The nanobody covers a largely helical surface of the flagellar protein FliS from Eubacteriales, where hydrophobic side chains lie among polar and charged ones. All structures and binding changes described here are computed, not measured.

FliS sequence: MNDYQKKYLEQSIMQMSQGELLVLTFDEAIKSLKKANLALEDKNYDIFEEALKKTTKIIRYLHNTLDMEQPISRDLARLYDFITFDLGLVQAGRERRQEELPKLVDILSDLRDGFLGASKIARDTHIPKEAKIVG

Starting nanobody: EVQLVESGGGLVQPGRSLTLSCAASGFDFEFHIMGWYRQAPGKQRELVAAILFDRKKYADSVKGRFTISRDNAKNSIYLQMNSLRPEDTALYYCAANVLGVESLYWGQGTQVTVSS

Predicted structure:
């Protein structure tokens, strides 16, 4: 395998950038929230609770990966705390809180789009430190 | 410390099956890319399969024969290898792309030999 083939292999799924990995992580949380909403419509509470637990686990992971030396991390931490709190209300309230699920999807989608935009800007300007916004 | 430990390799006849396992420790691997690579003697290491959440990718040479899976409770990934061929003979490595780390982590490898 020549050097060019080696570089393409290294740019495969296994060599995904930190920003790309974050975007996919947000996508997984969004997917799990949508699964929870569908499960709630079907009154399948086992799937609903499993999907909410997965979402909560992802948000806690993202929160724990924050570099608290970065100014934006305080705002992100507060937002992650809100999301975690609201997920708890949804789990307890079920159908009574179902309207929160699309709102949480919107919040996570905005975060995902923000990280996607920052990742593209960093690549275009050759700024190596977009990894400072981890989480 | 991150550790990846492969097992399940061995000598097998063509057309038979093997399952490889990789146990991970030192990170929460369910949020990171995990994969299998292989290296035959005199050849470069190549990706066999990768998994992130429910997303899977396979090398063309193994599609339909190999299946990657994960068990988050055991911090393990697996490679189910069916319809093995002599050209699948290689040292198989577990690898991880971990958030916050610039390079892949590697296991020690487990040998798979397919011969009559």
């Amino acid at each position: 395998m020549n050097d060019y083939q080696k570089k393409y292999l290294e740019q495969s799924i296994m060599q995904m950038s930190q920003g790309e990995l974050l975007v996919l992580t947000f996508d997984e949380a969004i997917k799990s929230l949508k699964k929870a909403n569908l499960a709630l419509e079907d009154k399948n509470y086992d799937i609903f609770e499993e999907a909410l637990k997965k979402t909560t686990k992802i948000i806690r992971y993202l929160h724990n990966t924050l570099d608290m030396e970065q100014p934006i991390s305080r705002d992100l931490a507060r937002l992650y705390d809100f999301i975690t709190f609201d997920l708890g209300l949804v789990q307890a309230g079920r159908e009574r809180r179902q309207e929160e699920l699309p709102k949480l999807v919107d919040i996570l989608s905005d975060l995902r789009d923000g990280f996607l935009g920052a990742s593209k800007i960093a690549r275009d300007t050759h700024i190596p430190k977009e990894a400072k916004i981890v989480g | 410390e991150v550790q990846l430990v492969e097992s399940g390799g061995g000598l097998v006849q063509p057309g038979r099956s093997l399952t490889l396992s990789c146990a991970a420790s030192g990170f929460d691997f369910e949020f990171h890319i995990m994969g299998w690579y292989r290296q035959a003697p005199g050849k470069q290491r190549e990706l066999v399969a990768a998994i992130l959440f429910d997303r899977k990718k396979y090398a063309d040479s193994v599609k339909g024969r190999f299946t990657i899976s994960r068990d988050n409770a055991k911090n393990s990934i697996y490679l189910q290898m069916n319809s093995l061929r002599p050209e699948d003979t290689a040292l198989y490595y577990c690898a991880a792309n971990v958030l916050g780390v610039e390079s892949l982590y590697w296991g020690q490898g487990t040998q798979v030999t397919v011969s009559s």

Numbering is sequential along each chain and follows no antibody scheme. Substitutions are made in the best nanobody so far, called the baseline, and target residues are marked FliS.

The first design combines Phe53Met, Arg55His and Ala96Lys. In CDR2, Phe53 rests against FliS Glu28, while Arg55 and Ala96 only graze the target. Benchmarked against the baseline, the variant ranks far lower for predicted binding. No reliable pose emerges, so contacts cannot explain the loss.

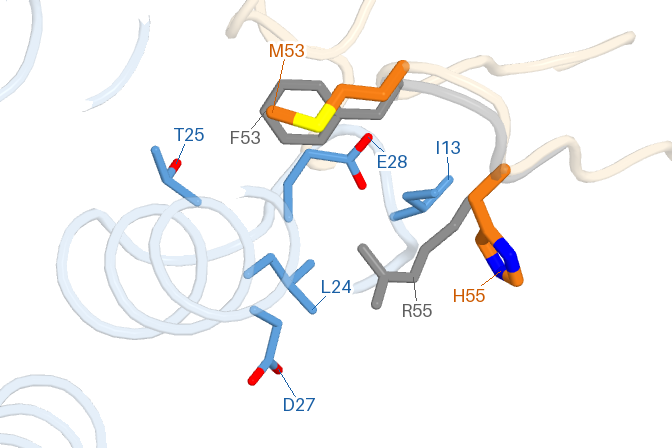
Arg55His and Phe53Met, laid onto the earlier pose, with old side chains gray, new ones orange and FliS residues, including Leu24 and Glu28, blue. These views use one predicted model apiece and draw its polar contacts as dashes; only those that persist from model to model count as bonds in the text.

Asn97Phe and Leu99Val alter CDR3, where Asn97 hydrogen-bonds to the backbone of FliS Met14 and Met16, and Leu99 lies among FliS Gln18, Leu21, Leu22, Tyr61 and Thr65. The sequence containing both is predicted to bind more loosely. Its placement is uncertain, but phenylalanine's inability to supply those hydrogen bonds may contribute.

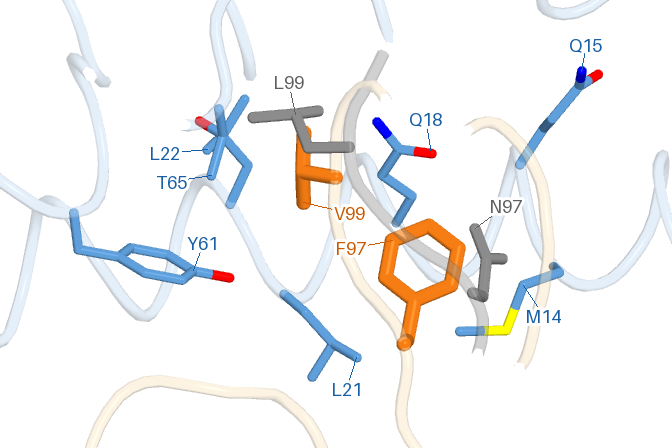
Leu99Val and Asn97Phe near FliS Met14, Leu21 and Tyr61.

His32Asn changes a CDR1 residue that bonds to and leans on FliS Tyr61, and Lys57Gln changes a CDR2 residue touching FliS Ile13. In this variant, the modelled interaction is strengthened, and both substitutions are kept. Asn32 retains the hydrogen bond, while Gln57 adds one to the FliS Ile13 backbone, plausibly anchoring CDR2.

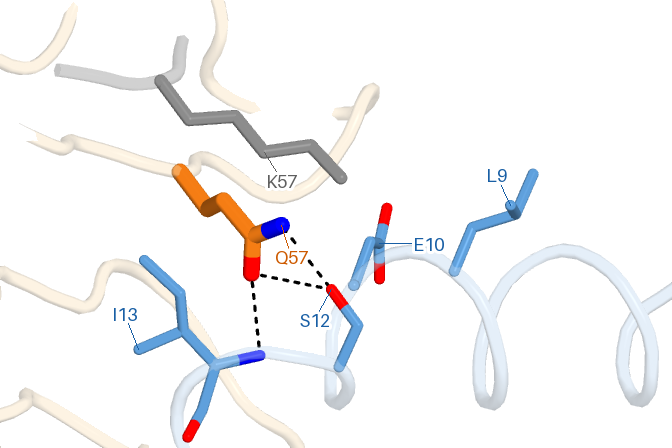
Lys57Gln near FliS Ser12 and Ile13.

Gln57Phe replaces that glutamine, alongside Ala96Ile near FliS Met14 and Val101Tyr, where the nanobody backbone bonds to FliS Gln18. Against the baseline, the design ranks lower for computed binding. The two CDR3 positions behave as before. Phe57 touches FliS Glu10 and Ile13 but gives up the backbone hydrogen bond, a likely cost.

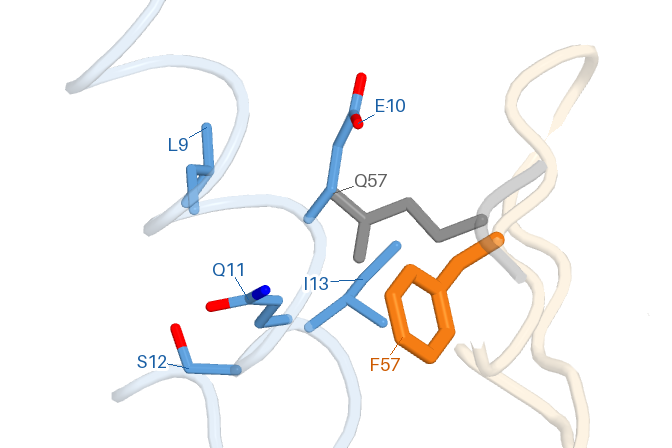
Gln57Phe near FliS Glu10 and Ile13.

Phe31Leu, Ile33Ala and Val98Ile come next. In CDR1, Phe31 contacts FliS Lys57, Ile58 and Tyr61, and Ile33 contacts FliS Ile13, Met14, Met16 and Leu21; the Val98 backbone bonds to FliS Gln18. This sequence is predicted to bind more tightly and becomes the baseline. Leu31 and Ile98 keep the same partners, whereas Ala33 makes little contact and nanobody Leu52 trades FliS Leu21 for Ile13. Smaller CDR1 side chains may relieve crowding, although the contacts leave the gain unexplained.

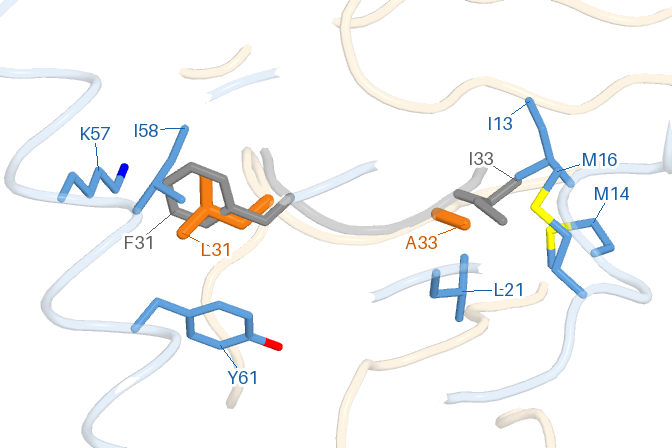
Phe31Leu and Ile33Ala near FliS Ile13, Met14, Ile58 and Tyr61.

Arg55Ile replaces a side chain skimming FliS Leu9, Ile13 and Leu24, and Val101Lys changes a residue whose backbone bonds to FliS Gln18. The computed interaction is strengthened, and both are carried forward. Ile55 settles against FliS Leu9, Lys101 preserves the bond, and Ala33 now engages FliS Ile13. Isoleucine may suit this nonpolar edge better than arginine.

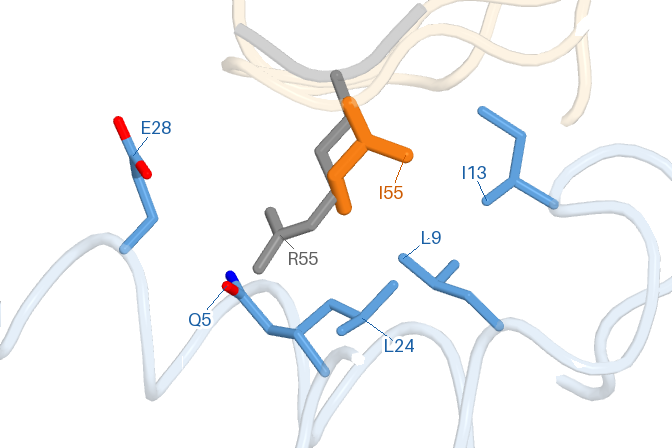
Arg55Ile near FliS Leu9, Ile13 and Leu24.

Leu52Tyr and Leu104Gln replace leucines that respectively contact FliS Leu24 and brush FliS Met14. Compared with the baseline, the variant ranks lower for predicted binding. Tyr52 hydrogen-bonds to FliS Thr25 and the Leu21 backbone, and Gln104 to the FliS Met14 backbone, but Ala33 loses its packing. The new bonds may not repay the cost of removing water from polar groups.

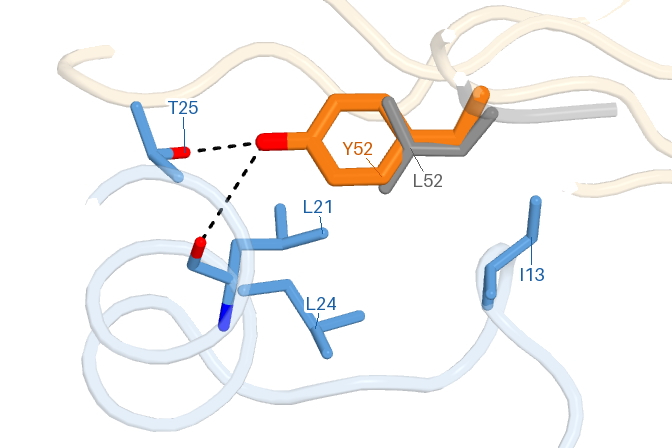
Leu52Tyr near FliS Leu21, Leu24 and Thr25.

Gln57Met, Ala95Val and Leu99Asn are made together. Gln57 bonds to the backbone of FliS Gln11 and Ile13, Ala95 grazes FliS Met14, and Leu99 contacts FliS Gln18, Leu22 and Tyr61. The resulting sequence is expected to bind more loosely. Met57 and Val95 make packing contacts and Asn99 bonds to FliS Tyr61, but these probably cannot replace the leucine's packing and the hydrogen bonds lost from nanobody positions 57, 100 and 101.

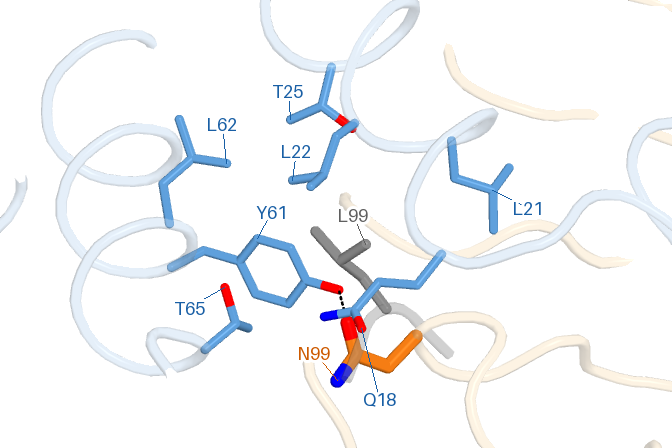
Leu99Asn near FliS Gln18, Leu22 and Tyr61.

Leu99Gln changes the same leucine, paired with Ala50Val at a CDR2 contact with FliS Ile13 and Met14. In this variant, the predicted interaction is weakened. Val50 keeps both partners, while Gln99 bonds to FliS Thr25 and touches Tyr61 but leaves FliS Gln18 and Leu22. A polar amide seems a poor match for this largely hydrophobic site.

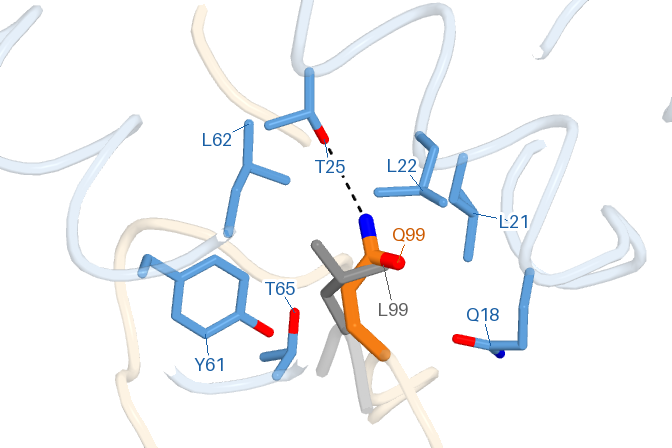
Leu99Gln near FliS Leu22, Thr25 and Tyr61.

Leu31Arg, Asn32Met and Leu99Asp each replace a partner of FliS Tyr61. Benchmarked against the baseline, the design ranks far lower for modelled binding. The pose shifts: Arg31 meets FliS Thr65, Met32 and Asp99 scarcely reach the target, and Glu30 loses its salt bridge to FliS Lys57. Putting charges into hydrophobic contacts is a likely cause.

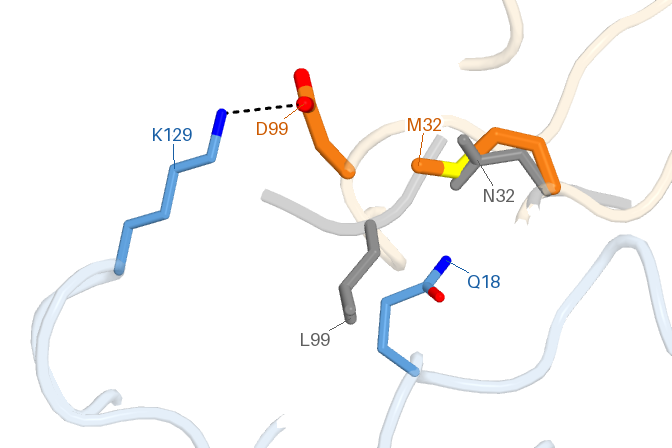
Leu99Asp and Asn32Met near FliS Gln18 and Lys129, with the old binder laid onto the new pose.

Phe53Ser, Gln57Leu and Leu99Asp alter, respectively, the ring against FliS Thr25 and Glu28, the amide bonded to the target backbone, and the leucine beside FliS Tyr61. The sequence containing them is predicted to bind far more loosely. No dependable structure results, though disturbing all these contact regions at once could account for the decline.

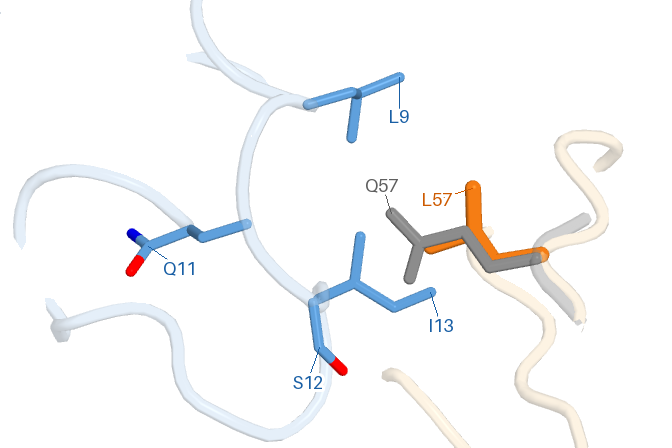
Gln57Leu, laid onto the earlier pose, near FliS Gln11, Ser12 and Ile13.

Phe53Ser is next combined with Ala50Leu, at the alanine touching FliS Ile13 and Met14. Here the computed interaction is greatly weakened. Leu50 keeps those partners and Ser53 hydrogen-bonds to FliS Glu28, but the ring's packing is gone. That loss, crowding by Leu50, or both may be responsible.

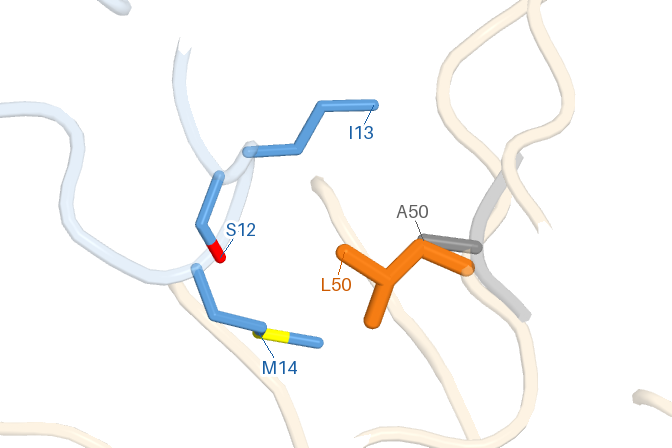
Ala50Leu near FliS Ser12, Ile13 and Met14.

Phe53Leu exchanges the same ring, while Asp54Gln replaces the salt-bridge partner of FliS Lys31. Relative to the baseline, the variant ranks lower for predicted binding. Leu53 lies against FliS Leu24 and Glu28, and Gln54 finds no lasting partner. Both the smaller hydrophobic surface and the missing charge pair could matter.

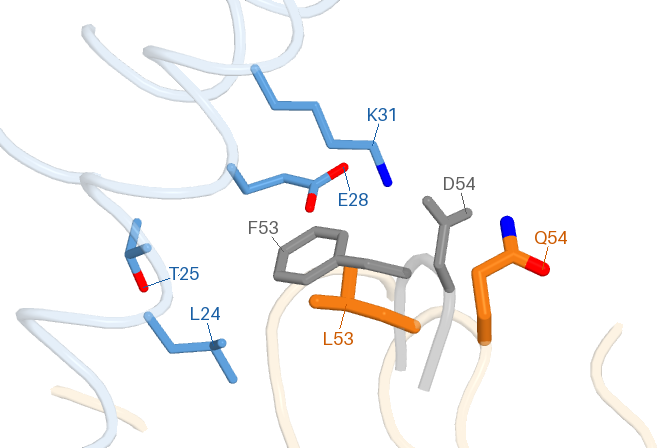
Phe53Leu and Asp54Gln near FliS Leu24, Glu28 and Lys31.

Leu31Val, Ala33Ile and Leu52Arg follow. Leu31 contacts FliS Lys57, Ile58 and Tyr61, Ala33 contacts FliS Ile13, and Leu52 contacts FliS Leu24. This sequence is expected to bind much more loosely. Val31 no longer reaches FliS Lys57, Ile33 adds FliS Met14 and Leu21, and Arg52 bonds to FliS Thr25. Added bulk and charge may distort the fit, since Asn97 also loses its bond to FliS Ile13.

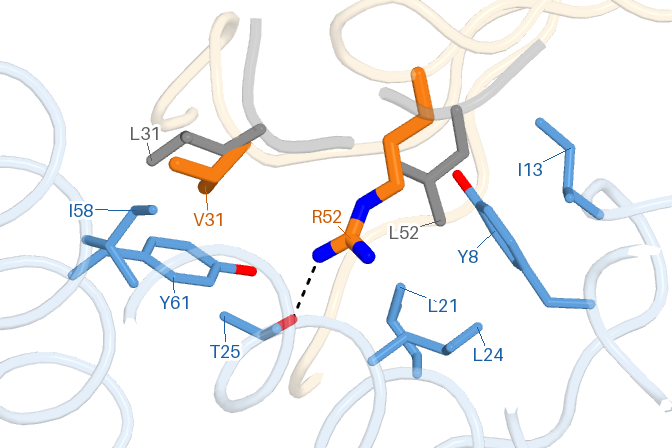
Leu52Arg and Leu31Val near FliS Leu24, Thr25, Ile58 and Tyr61.

Phe29Val, Met34Ile and Glu102Pro involve little direct contact: Phe29 has no steady partner, Met34 grazes FliS Met14, and Glu102 grazes FliS Lys132. In this variant, the modelled interaction is strengthened, making it the baseline. None of the new side chains gains a contact that would explain this. Proline may stiffen CDR3, or the other two may reshape CDR1.

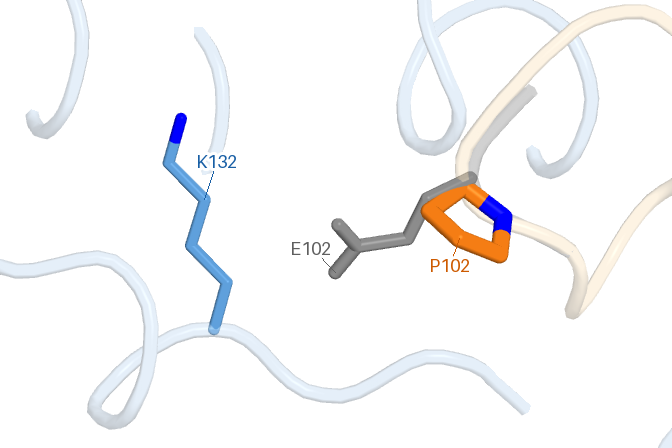
Glu102Pro with FliS Lys132.

Asn32Tyr, Ala96Lys and Leu99Ile change, in turn, a hydrogen bond to FliS Tyr61, a glancing contact with FliS Met14, and a leucine now surrounded by FliS Leu21, Leu22, Thr25, Tyr61 and Val134. Against the baseline, the design ranks lower for computed binding. Tyr32 touches FliS Tyr61 without bonding, Lys96 remains marginal, and Ile99 reaches only FliS Tyr61 and Thr65. Asn97 loses bonds to the target backbone, suggesting that CDR3 seats less well.

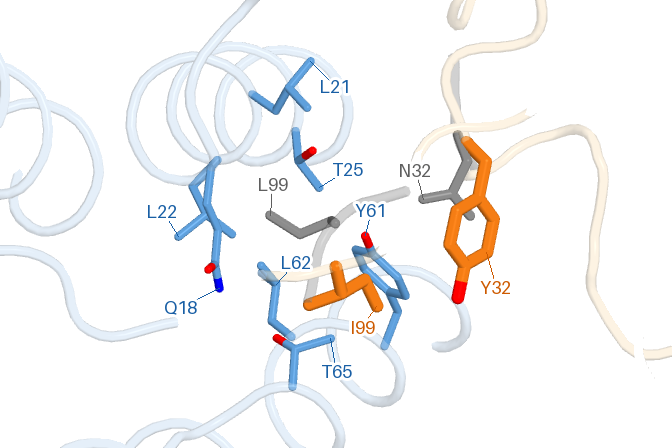
Leu99Ile and Asn32Tyr near FliS Leu22, Tyr61 and Thr65.

Ile51Met alters a residue just reaching FliS Ile13, and Phe53Lys replaces the ring spanning FliS Leu24, Thr25 and Glu28. The sequence containing both is predicted to bind far more loosely. Met51 stays peripheral, and Lys53 touches only FliS Glu28, without a salt bridge. Broad packing appears more valuable here than an opposite charge.

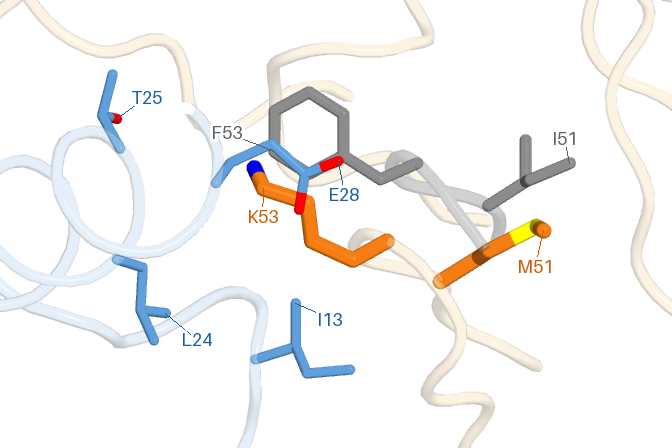
Phe53Lys and Ile51Met near FliS Ile13, Leu24, Thr25 and Glu28.

The best design overall carries Phe29Val, Phe31Leu, His32Asn, Ile33Ala, Met34Ile, Arg55Ile, Lys57Gln, Val98Ile, Val101Lys and Glu102Pro. It ranks far above the start for predicted binding, with a confidently modelled interface.

Final nanobody: EVQLVESGGGLVQPGRSLTLSCAASGFDVELNAIGWYRQAPGKQRELVAAILFDIKQYADSVKGRFTISRDNAKNSIYLQMNSLRPEDTALYYCAANILGKPSLYWGQGTQVTVSS

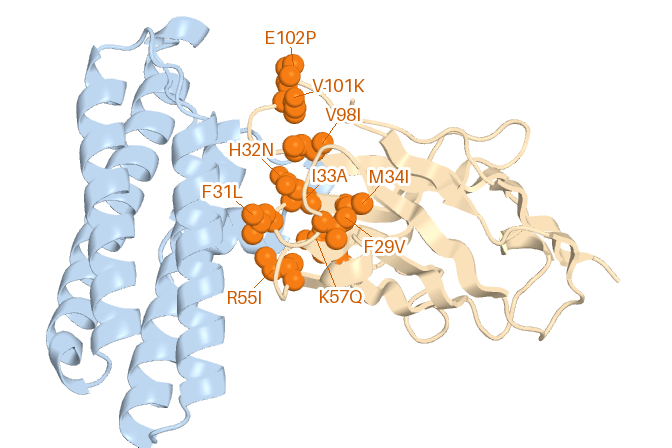
The final complex, with FliS pale blue, the nanobody pale orange and side chains that differ from the start as orange spheres.

Because substitutions always come in groups, preferences at single positions are inferences. The predictions favor two hydrophobic anchors: Leu99 among FliS Leu21, Leu22 and Tyr61, and Phe53 across FliS Leu24, Thr25 and Glu28. Every design replacing either fares worse, even with another hydrophobic residue. They also favor amides at nanobody positions 57 and 97 to bond with the target backbone between Gln11 and Met16, and at position 32 to bond with FliS Tyr61. Supporting these are Leu31, compact Ala33 and Ala50, a CDR3 backbone engaging FliS Gln18, and acidic residues facing FliS Lys31 and Lys57. The predictions discourage nonpolar replacements for Gln57, large polar or charged replacements for Leu52, and trading well-fitted hydrophobic packing for additional hydrogen bonds.